Student: How does a binder grip a helical surface where acidic side chains lie beside greasy ones?

Tutor: It has to pair with carboxylates, which are costly to strip of water, while covering the hydrocarbon between them. Here that surface belongs to a protein-tyrosine phosphatase family protein from Acinetobacter junii, and the binder is a nanobody. All structures and binding effects we discuss are computed, not measured.

Student: These are the sequences, each numbered sequentially rather than by an antibody scheme.

Target: MGFVWLIRGLLAGCPCPGVVRETALDLKYLQDVGITDLVSLTEESFNPDLAAEFGITVSHFPIDDMSVPSLQDTYQFCLFIDQKISHRKSIALHCKAGLGRTGTMLAVYFLWKARLQKTALEAIEYIRSLNYLMIQSEQQIDFLYDFSIFLEKHIDSNVLVSKA

Starting nanobody: QVQLQESGGGLVQAGGSLRLSCAASGSSFKIYYAGWYRQAPGKQRELVAAISSSGFTAYANSVKGRFTISRDNAANTVYLQMNSLKPEDTAVYYCNVDMRPNRLALGNYWGQGTQVTVSS

Computed backbone of the complex, before any changes:
Amino acid sequence: MGFVWLIRGLLAGCPCPGVVRETALDLKYLQDVGITDLVSLTEESFNPDLAAEFGITVSHFPIDDMSVPSLQDTYQFCLFIDQKISHRKSIALHCKAGLGRTGTMLAVYFLWKARLQKTALEAIEYIRSLNYLMIQSEQQIDFLYDFSIFLEKHIDSNVLVSKA
Amino acid sequence: QVQLQESGGGLVQAGGSLRLSCAASGSSFKIYYAGWYRQAPGKQRELVAAISSSGFTAYANSVKGRFTISRDNAANTVYLQMNSLKPEDTAVYYCNVDMRPNRLALGNYWGQGTQVTVSS
Repeated sequence: MGFVWLIRGLLAGCPCPGVVRETALDLKYLQDVGITDLVSLTEESFNPDLAAEFGITVSHFPIDDMSVPSLQDTYQFCLFIDQKISHRKSIALHCKAGLGRTGTMLAVYFLWKARLQKTALEAIEYIRSLNYLMIQSEQQIDFLYDFSIFLEKHIDSNVLVSKA
Repeated sequence: QVQLQESGGGLVQAGGSLRLSCAASGSSFKIYYAGWYRQAPGKQRELVAAISSSGFTAYANSVKGRFTISRDNAANTVYLQMNSLKPEDTAVYYCNVDMRPNRLALGNYWGQGTQVTVSS
């Protein structure tokens, strides 16, 4: 299946629907576990009309395969996920296999939620405890360390008061 | 067991400079993260400066403009250049490094610490 909760009921990672099983079966599974929003990390978005048949809204955050987003776009991604959760949405992130890009962005949100209380290493270790194949490239590892330092710098210069 | 060796600490007058070094023992390792931390008596350990493998840096507000973190990947060494030192910079300075030995898991390593004492 490849589906894992980072935060049970709130944020998960999965493969692209249709990669593991027939697309309709994968979308039905997401619906049954309570996913309301699918965030498509692939270069091309998952079909939003097809997801809508299962009550799932698609949002697109494209990341090139084997690559990482900019630090600023990553910051906006975290605000976006926070906003969805504050409106009681349940989100699944997907890429192709649900491993590299998906694992990386789950680790991003783990670091974000930790408010500097967790290191990039601790985030990588935790994500890989959910699925040992997650976070697949040296560039993705480097990016998580860059993001952790970016958060240190931006928390000092940008007050994140009442962001929930 | 990987060991980090800090050096460059000592006694210096206010306004002076010191350069701390942190060298990883063994063969070639990739350093993904290096941070310098300090702990003064009776205080909590605090981050002073950090650098990623991409060269992205962050500094504590108390040291911005006076301290510079850098790295020499060929030497597996991380540096902290400390200029315009003040008595309040007196602390034990520790390096903390995330690196992956060949074929092994990414790990976190601490040095033993080096004393910096800034006299007025």

Each round alters the running best. What does the nanobody's Asp98 to Gly, in CDR3, do?

Tutor: The modelled interaction gets much weaker. Asp98 lies against the target's Leu121 and Tyr145 and hydrogen-bonds to that tyrosine. Glycine, lacking a side chain, only grazes Tyr145.

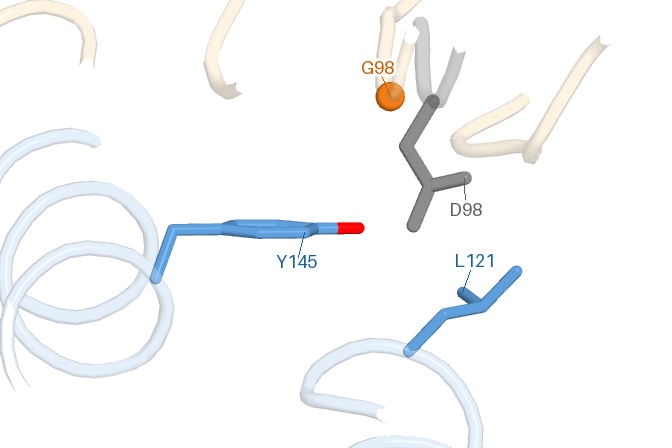
Asp98 to Gly beside Leu121 and Tyr145, with the old side chain gray, the new residue orange and target residues blue. Dashes in these pictures mark polar contacts in a single prediction; the text counts only contacts that most of the models share.

Student: What about Ser52 to Asp, in CDR2?

Tutor: It is predicted to be strongly deleterious. Serine hydrogen-bonds to the target's Asp146, whereas aspartate meets His154 and Leu160 in a different binding pose. Repulsion between the carboxylates is a likely cause.

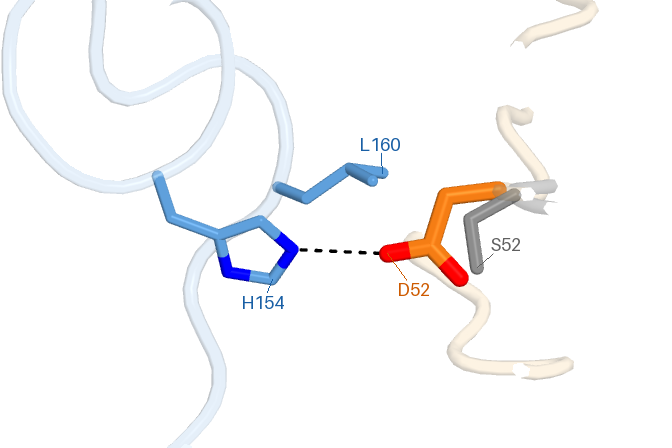
Ser52 to Asp near target His154 and Leu160, with the old binder laid onto the new pose.

Student: And Ser52 to Asn, Ser53 to His and Phe56 to Lys together?

Tutor: The modelled interface deteriorates sharply. Asn52 and His53 both hydrogen-bond to the target's Asp146, but Lys56 gives up phenylalanine's packing on Leu71, Ile149 and Phe150. The nanobody's Tyr33 also loses Ile149. Lost hydrophobic contact may matter, though no single substitution can be blamed.

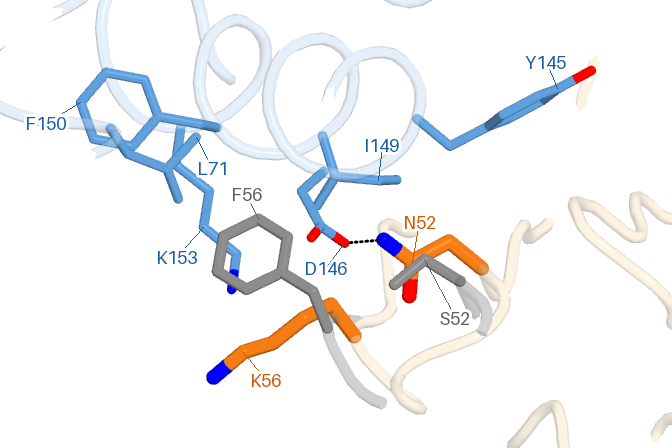
Phe56 to Lys and Ser52 to Asn around target Leu71, Asp146, Ile149 and Phe150.

Student: How does Thr57 to Lys fare, also in CDR2?

Tutor: It is predicted to be neutral and is not kept. Either side chain only brushes the target's Ile149 and Lys153.

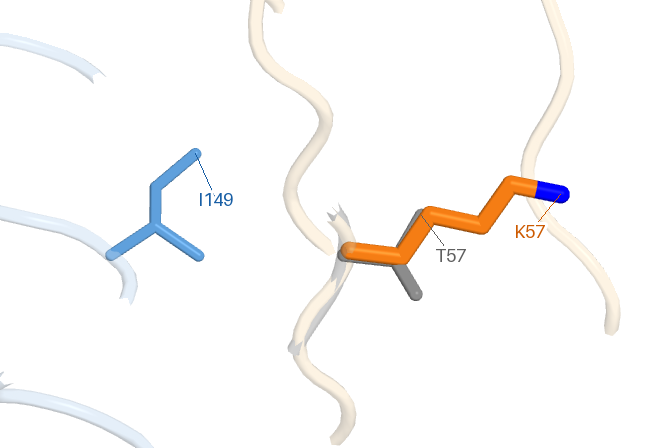
Thr57 to Lys near target Ile149.

Student: What of Tyr32 to Trp, in CDR1?

Tutor: The modelled interaction gets weaker. Both rings rest on the target's Glu138, Ile141 and Tyr145, but tryptophan hydrogen-bonds to Asp142 instead of Glu138. Tyrosine's hydroxyl seems the better match.

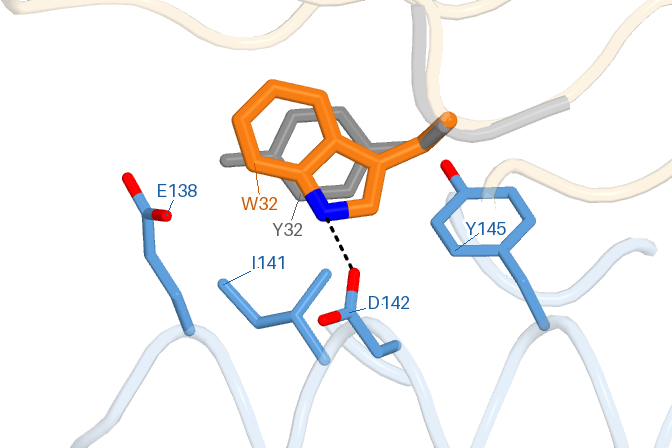
Tyr32 to Trp among target Glu138, Ile141, Asp142 and Tyr145.

Student: And Ser53 to Lys?

Tutor: The modelled interface is essentially unchanged, so serine stays. A hydrogen bond to the target's Asp142 becomes a salt bridge, whose attraction may only repay the cost of shedding water.

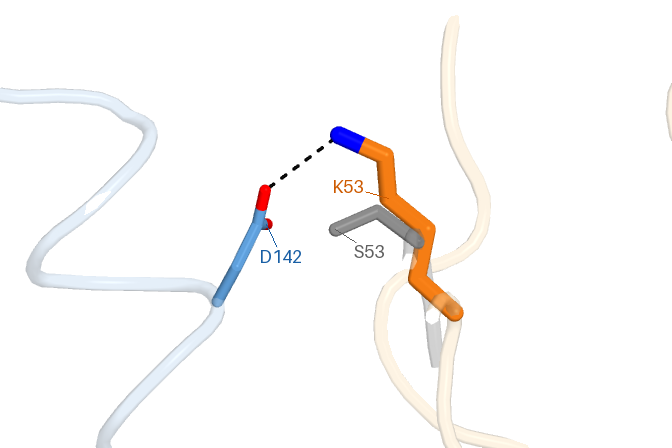
Ser53 to Lys beside target Asp142.

Student: What happens with Leu106 to Asp, in CDR3?

Tutor: The modelled interaction gets far weaker. Leucine sits against the target's Leu121 and Tyr145, while aspartate scarcely reaches Leu121 and Ile141. A charge probably suits this greasy patch poorly.

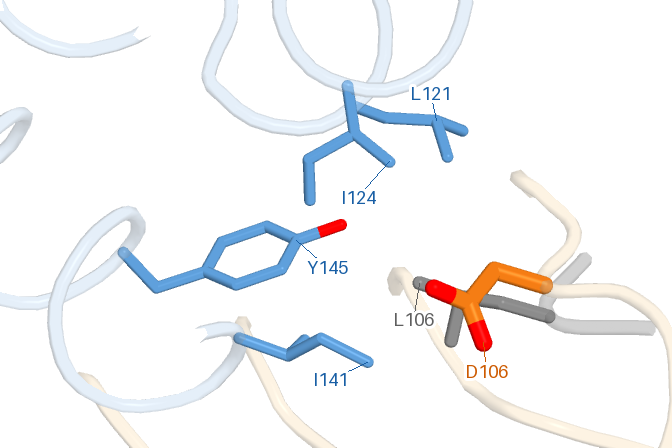
Leu106 to Asp near target Leu121, Ile124, Ile141 and Tyr145.

Student: And Leu106 to Ile?

Tutor: The modelled interface improves, making this the running best. Isoleucine keeps the target's Leu121 but loses Tyr145, and the nanobody's Ser52 packs less on Asp146. The branched shape may fit better, but these contacts don't explain the gain.

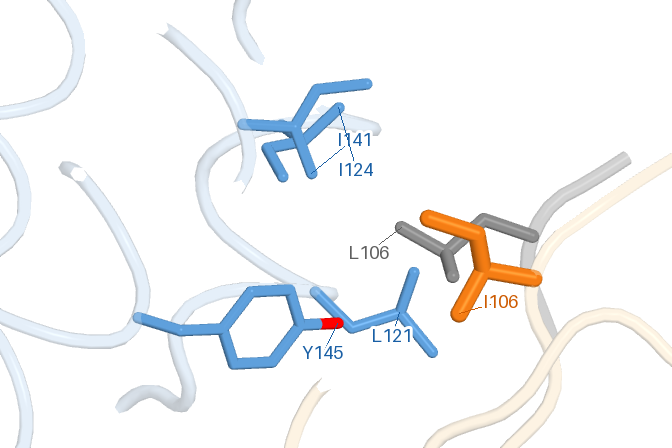
Leu106 to Ile near target Leu121, Ile124, Ile141 and Tyr145.

Student: What does Leu104 to Phe do in that loop?

Tutor: It is predicted to be neutral, so leucine remains. Neither residue makes lasting contact with the target.

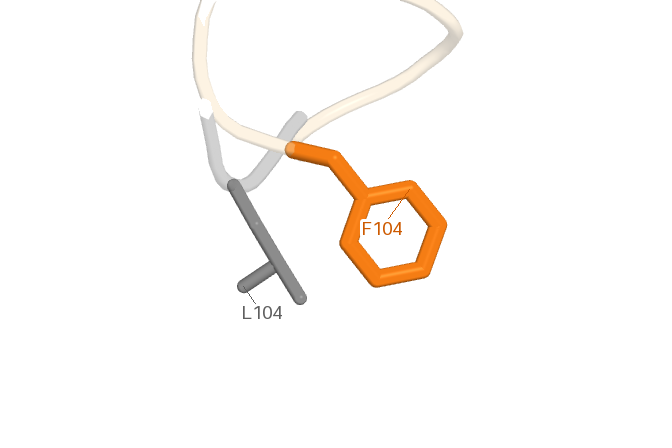
Leu104 to Phe, with no target residue close enough to draw.

Student: How about Ser52 to Tyr?

Tutor: The modelled interface deteriorates badly. Serine hydrogen-bonds to the target's Asp146, but with tyrosine no reliable pose emerges. The ring may be too bulky here.

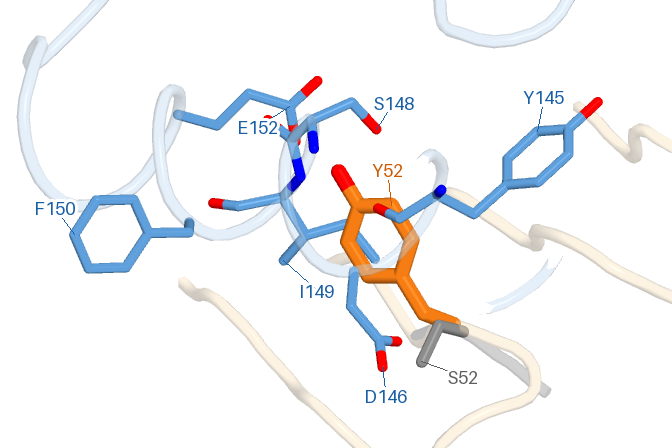
Ser52 to Tyr near target Tyr145, Asp146 and Ile149, with the variant laid onto the earlier pose.

Student: And Ser52 to Arg with Asp98 to Met and Asn108 to Tyr?

Tutor: The combination is predicted to be highly deleterious. It removes the side chains bonding to the target's Asp146 and Tyr145 and enlarges a CDR3 residue that skims Leu121. The pose is too uncertain to read new contacts or apportion blame.

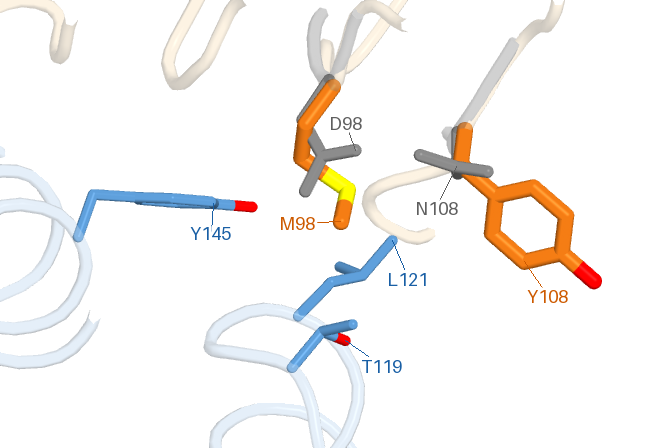
Asp98 to Met and Asn108 to Tyr near target Thr119, Leu121 and Tyr145, with the variant laid onto the earlier pose.

Student: What about Phe56 to Val?

Tutor: The modelled interaction gets stronger, and valine joins the running best. It retains the target's Asp146 and Ile149 while releasing Leu71, Phe150 and Lys153, and the nanobody's Ser52 settles against Asp146 again. Perhaps a compact hydrophobic group lets CDR2 seat better.

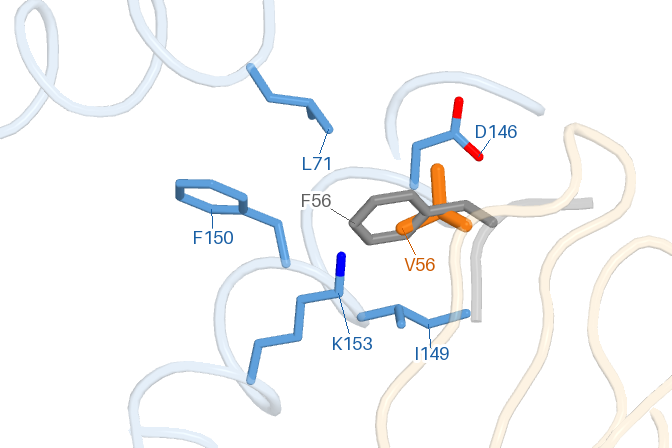
Phe56 to Val among target Leu71, Asp146, Ile149, Phe150 and Lys153.

Student: And Ala50 to Arg, in CDR2?

Tutor: The modelled interface deteriorates. Arginine keeps alanine's contact with the target's Ile149 and adds a salt bridge to Glu152. Fitting a long, charged group beside a hydrophobic residue may cost more than the bridge returns.

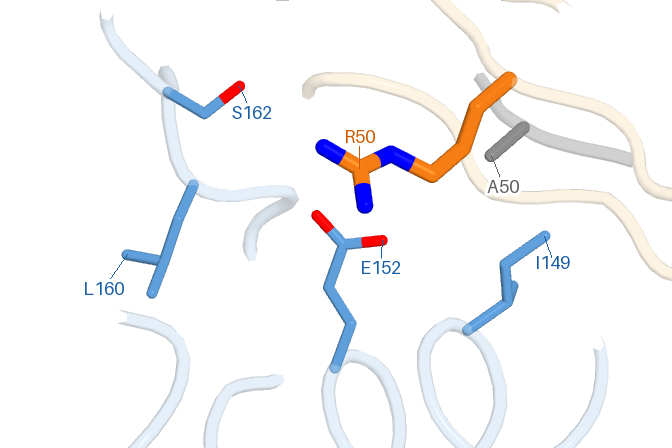
Ala50 to Arg near target Ile149 and Glu152.

Student: What comes of Asp98 to Trp, Ile106 to Phe and Gly107 to Trp?

Tutor: The modelled interaction gets much weaker. In the running best, Asp98 bonds to the target's Tyr145, Ile106 lies against Leu121 and Ile141, and Gly107 just reaches Leu121. The variant has no dependable pose, possibly because the rings together overcrowd this patch.

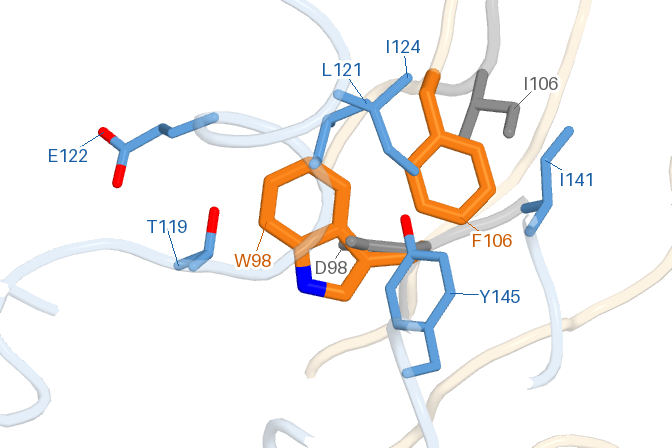
Asp98 to Trp and Ile106 to Phe around target Leu121, Ile141 and Tyr145, with the variant laid onto the earlier pose.

Student: How about Ser53 to Tyr, Ser54 to Asn and Leu104 to Phe?

Tutor: The set is predicted to be beneficial, and all three enter the running best. Tyr53 trades a hydrogen bond for packing on the target's Asp142, while Asn54 keeps serine's bond to Asp146 and adds packing. Phe104 stays clear of the target and was neutral alone, so the CDR2 pair probably contributes, though neither is isolated.

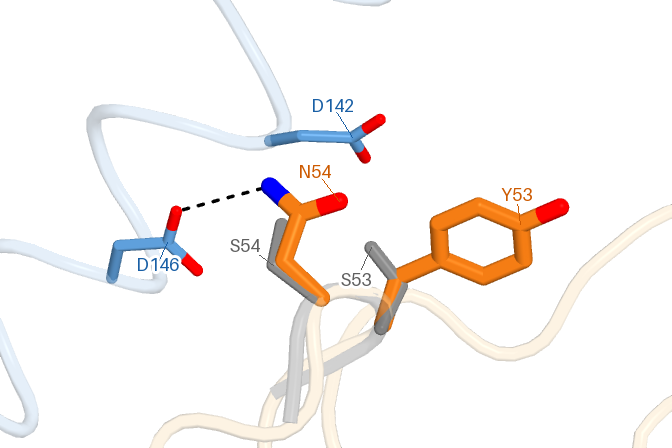
Ser54 to Asn and Ser53 to Tyr beside target Asp142 and Asp146.

Student: And Tyr33 to Asn, Asn54 to Thr and Arg100 to Ser?

Tutor: The modelled interface deteriorates greatly. Asn33 keeps the target's Tyr145 and Ile149 and adds a bond to Ser148, and Thr54 holds Asp146. But Ser100 loses arginine's salt bridge to Glu138, the pose shifts, and the nanobody's Tyr53 leaves Asp142. The lost bridge is plausibly one cause.

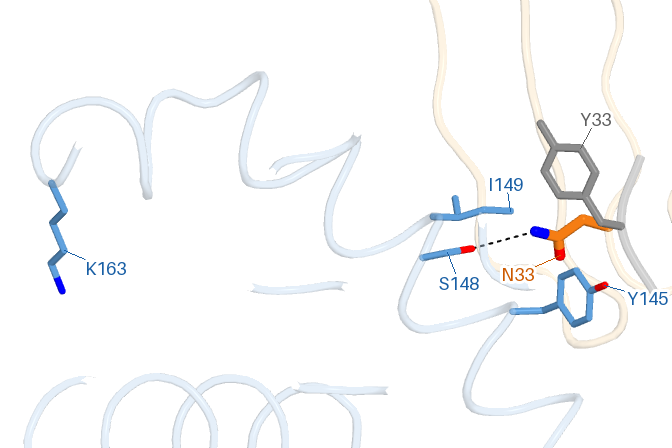
Tyr33 to Asn near target Tyr145, Ser148 and Ile149.

Student: What of Tyr32 to Trp, Val56 to Thr and Ala58 to Ile?

Tutor: Together they are predicted to be strongly deleterious. Trp32 again swaps its hydrogen bond from the target's Glu138 to Asp142, Thr56 bonds to Asp146, and Ile58 packs on Ile149, Glu152 and Lys153, which alanine hardly reaches. Meanwhile the nanobody's Ala50 loses Ile149 and Arg100 loses its salt bridge. Tryptophan was unfavorable alone, but may not explain the whole drop.

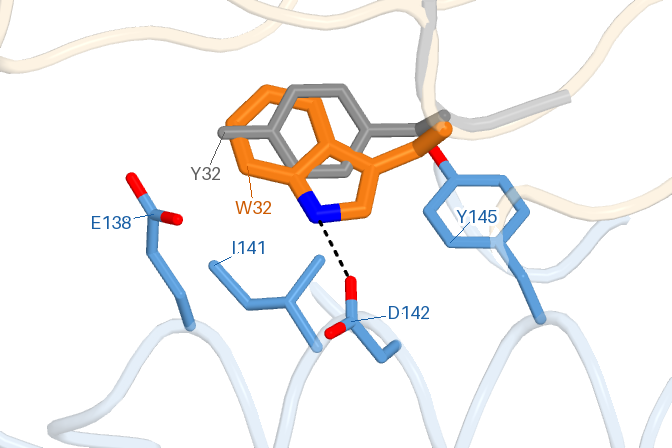
Tyr32 to Trp among target Glu138, Ile141, Asp142 and Tyr145.

Student: Which design comes out best overall?

Tutor: The one carrying Ser53 to Tyr, Ser54 to Asn, Phe56 to Val, Leu104 to Phe and Leu106 to Ile. Its modelled interaction is far stronger than the starting design's, and its interface is predicted with confidence.

Best design: QVQLQESGGGLVQAGGSLRLSCAASGSSFKIYYAGWYRQAPGKQRELVAAISYNGVTAYANSVKGRFTISRDNAANTVYLQMNSLKPEDTAVYYCNVDMRPNRFAIGNYWGQGTQVTVSS

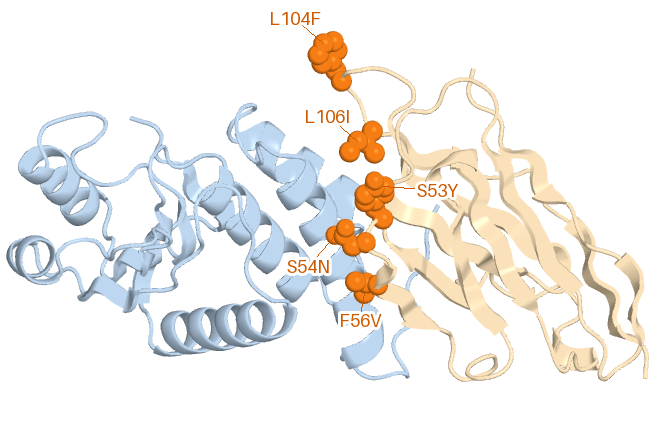
The whole final complex, with the target pale blue, the binder pale orange and the side chains that differ from the start as orange spheres.

Student: So what does this target want from a binder?

Tutor: The predictions favor polar partners for its acids and modestly sized hydrophobic groups beside them. On the nanobody, Lys30 forms salt bridges with the target's Glu138 and Asp142, and Tyr32 and Arg100 also hold Glu138. A small Ser52, joined by Asn54, hydrogen-bonds to the target's Asp146, while Tyr53 covers Asp142. The nanobody's Asp98 bonds to the target's Tyr145, Ile106 meets Leu121 and Ile141, and Tyr33, Ala50 and Val56 cover Ile149.

In the nanobody, the predictions argue against acid or bulk at 52, glycine at 98, a negative charge at 106, tryptophan at 32, arginine at 50 and several large rings crowded into CDR3. Neither added salt bridge helps in the models, so they favor a close fit over simply piling positive charge onto an acidic surface.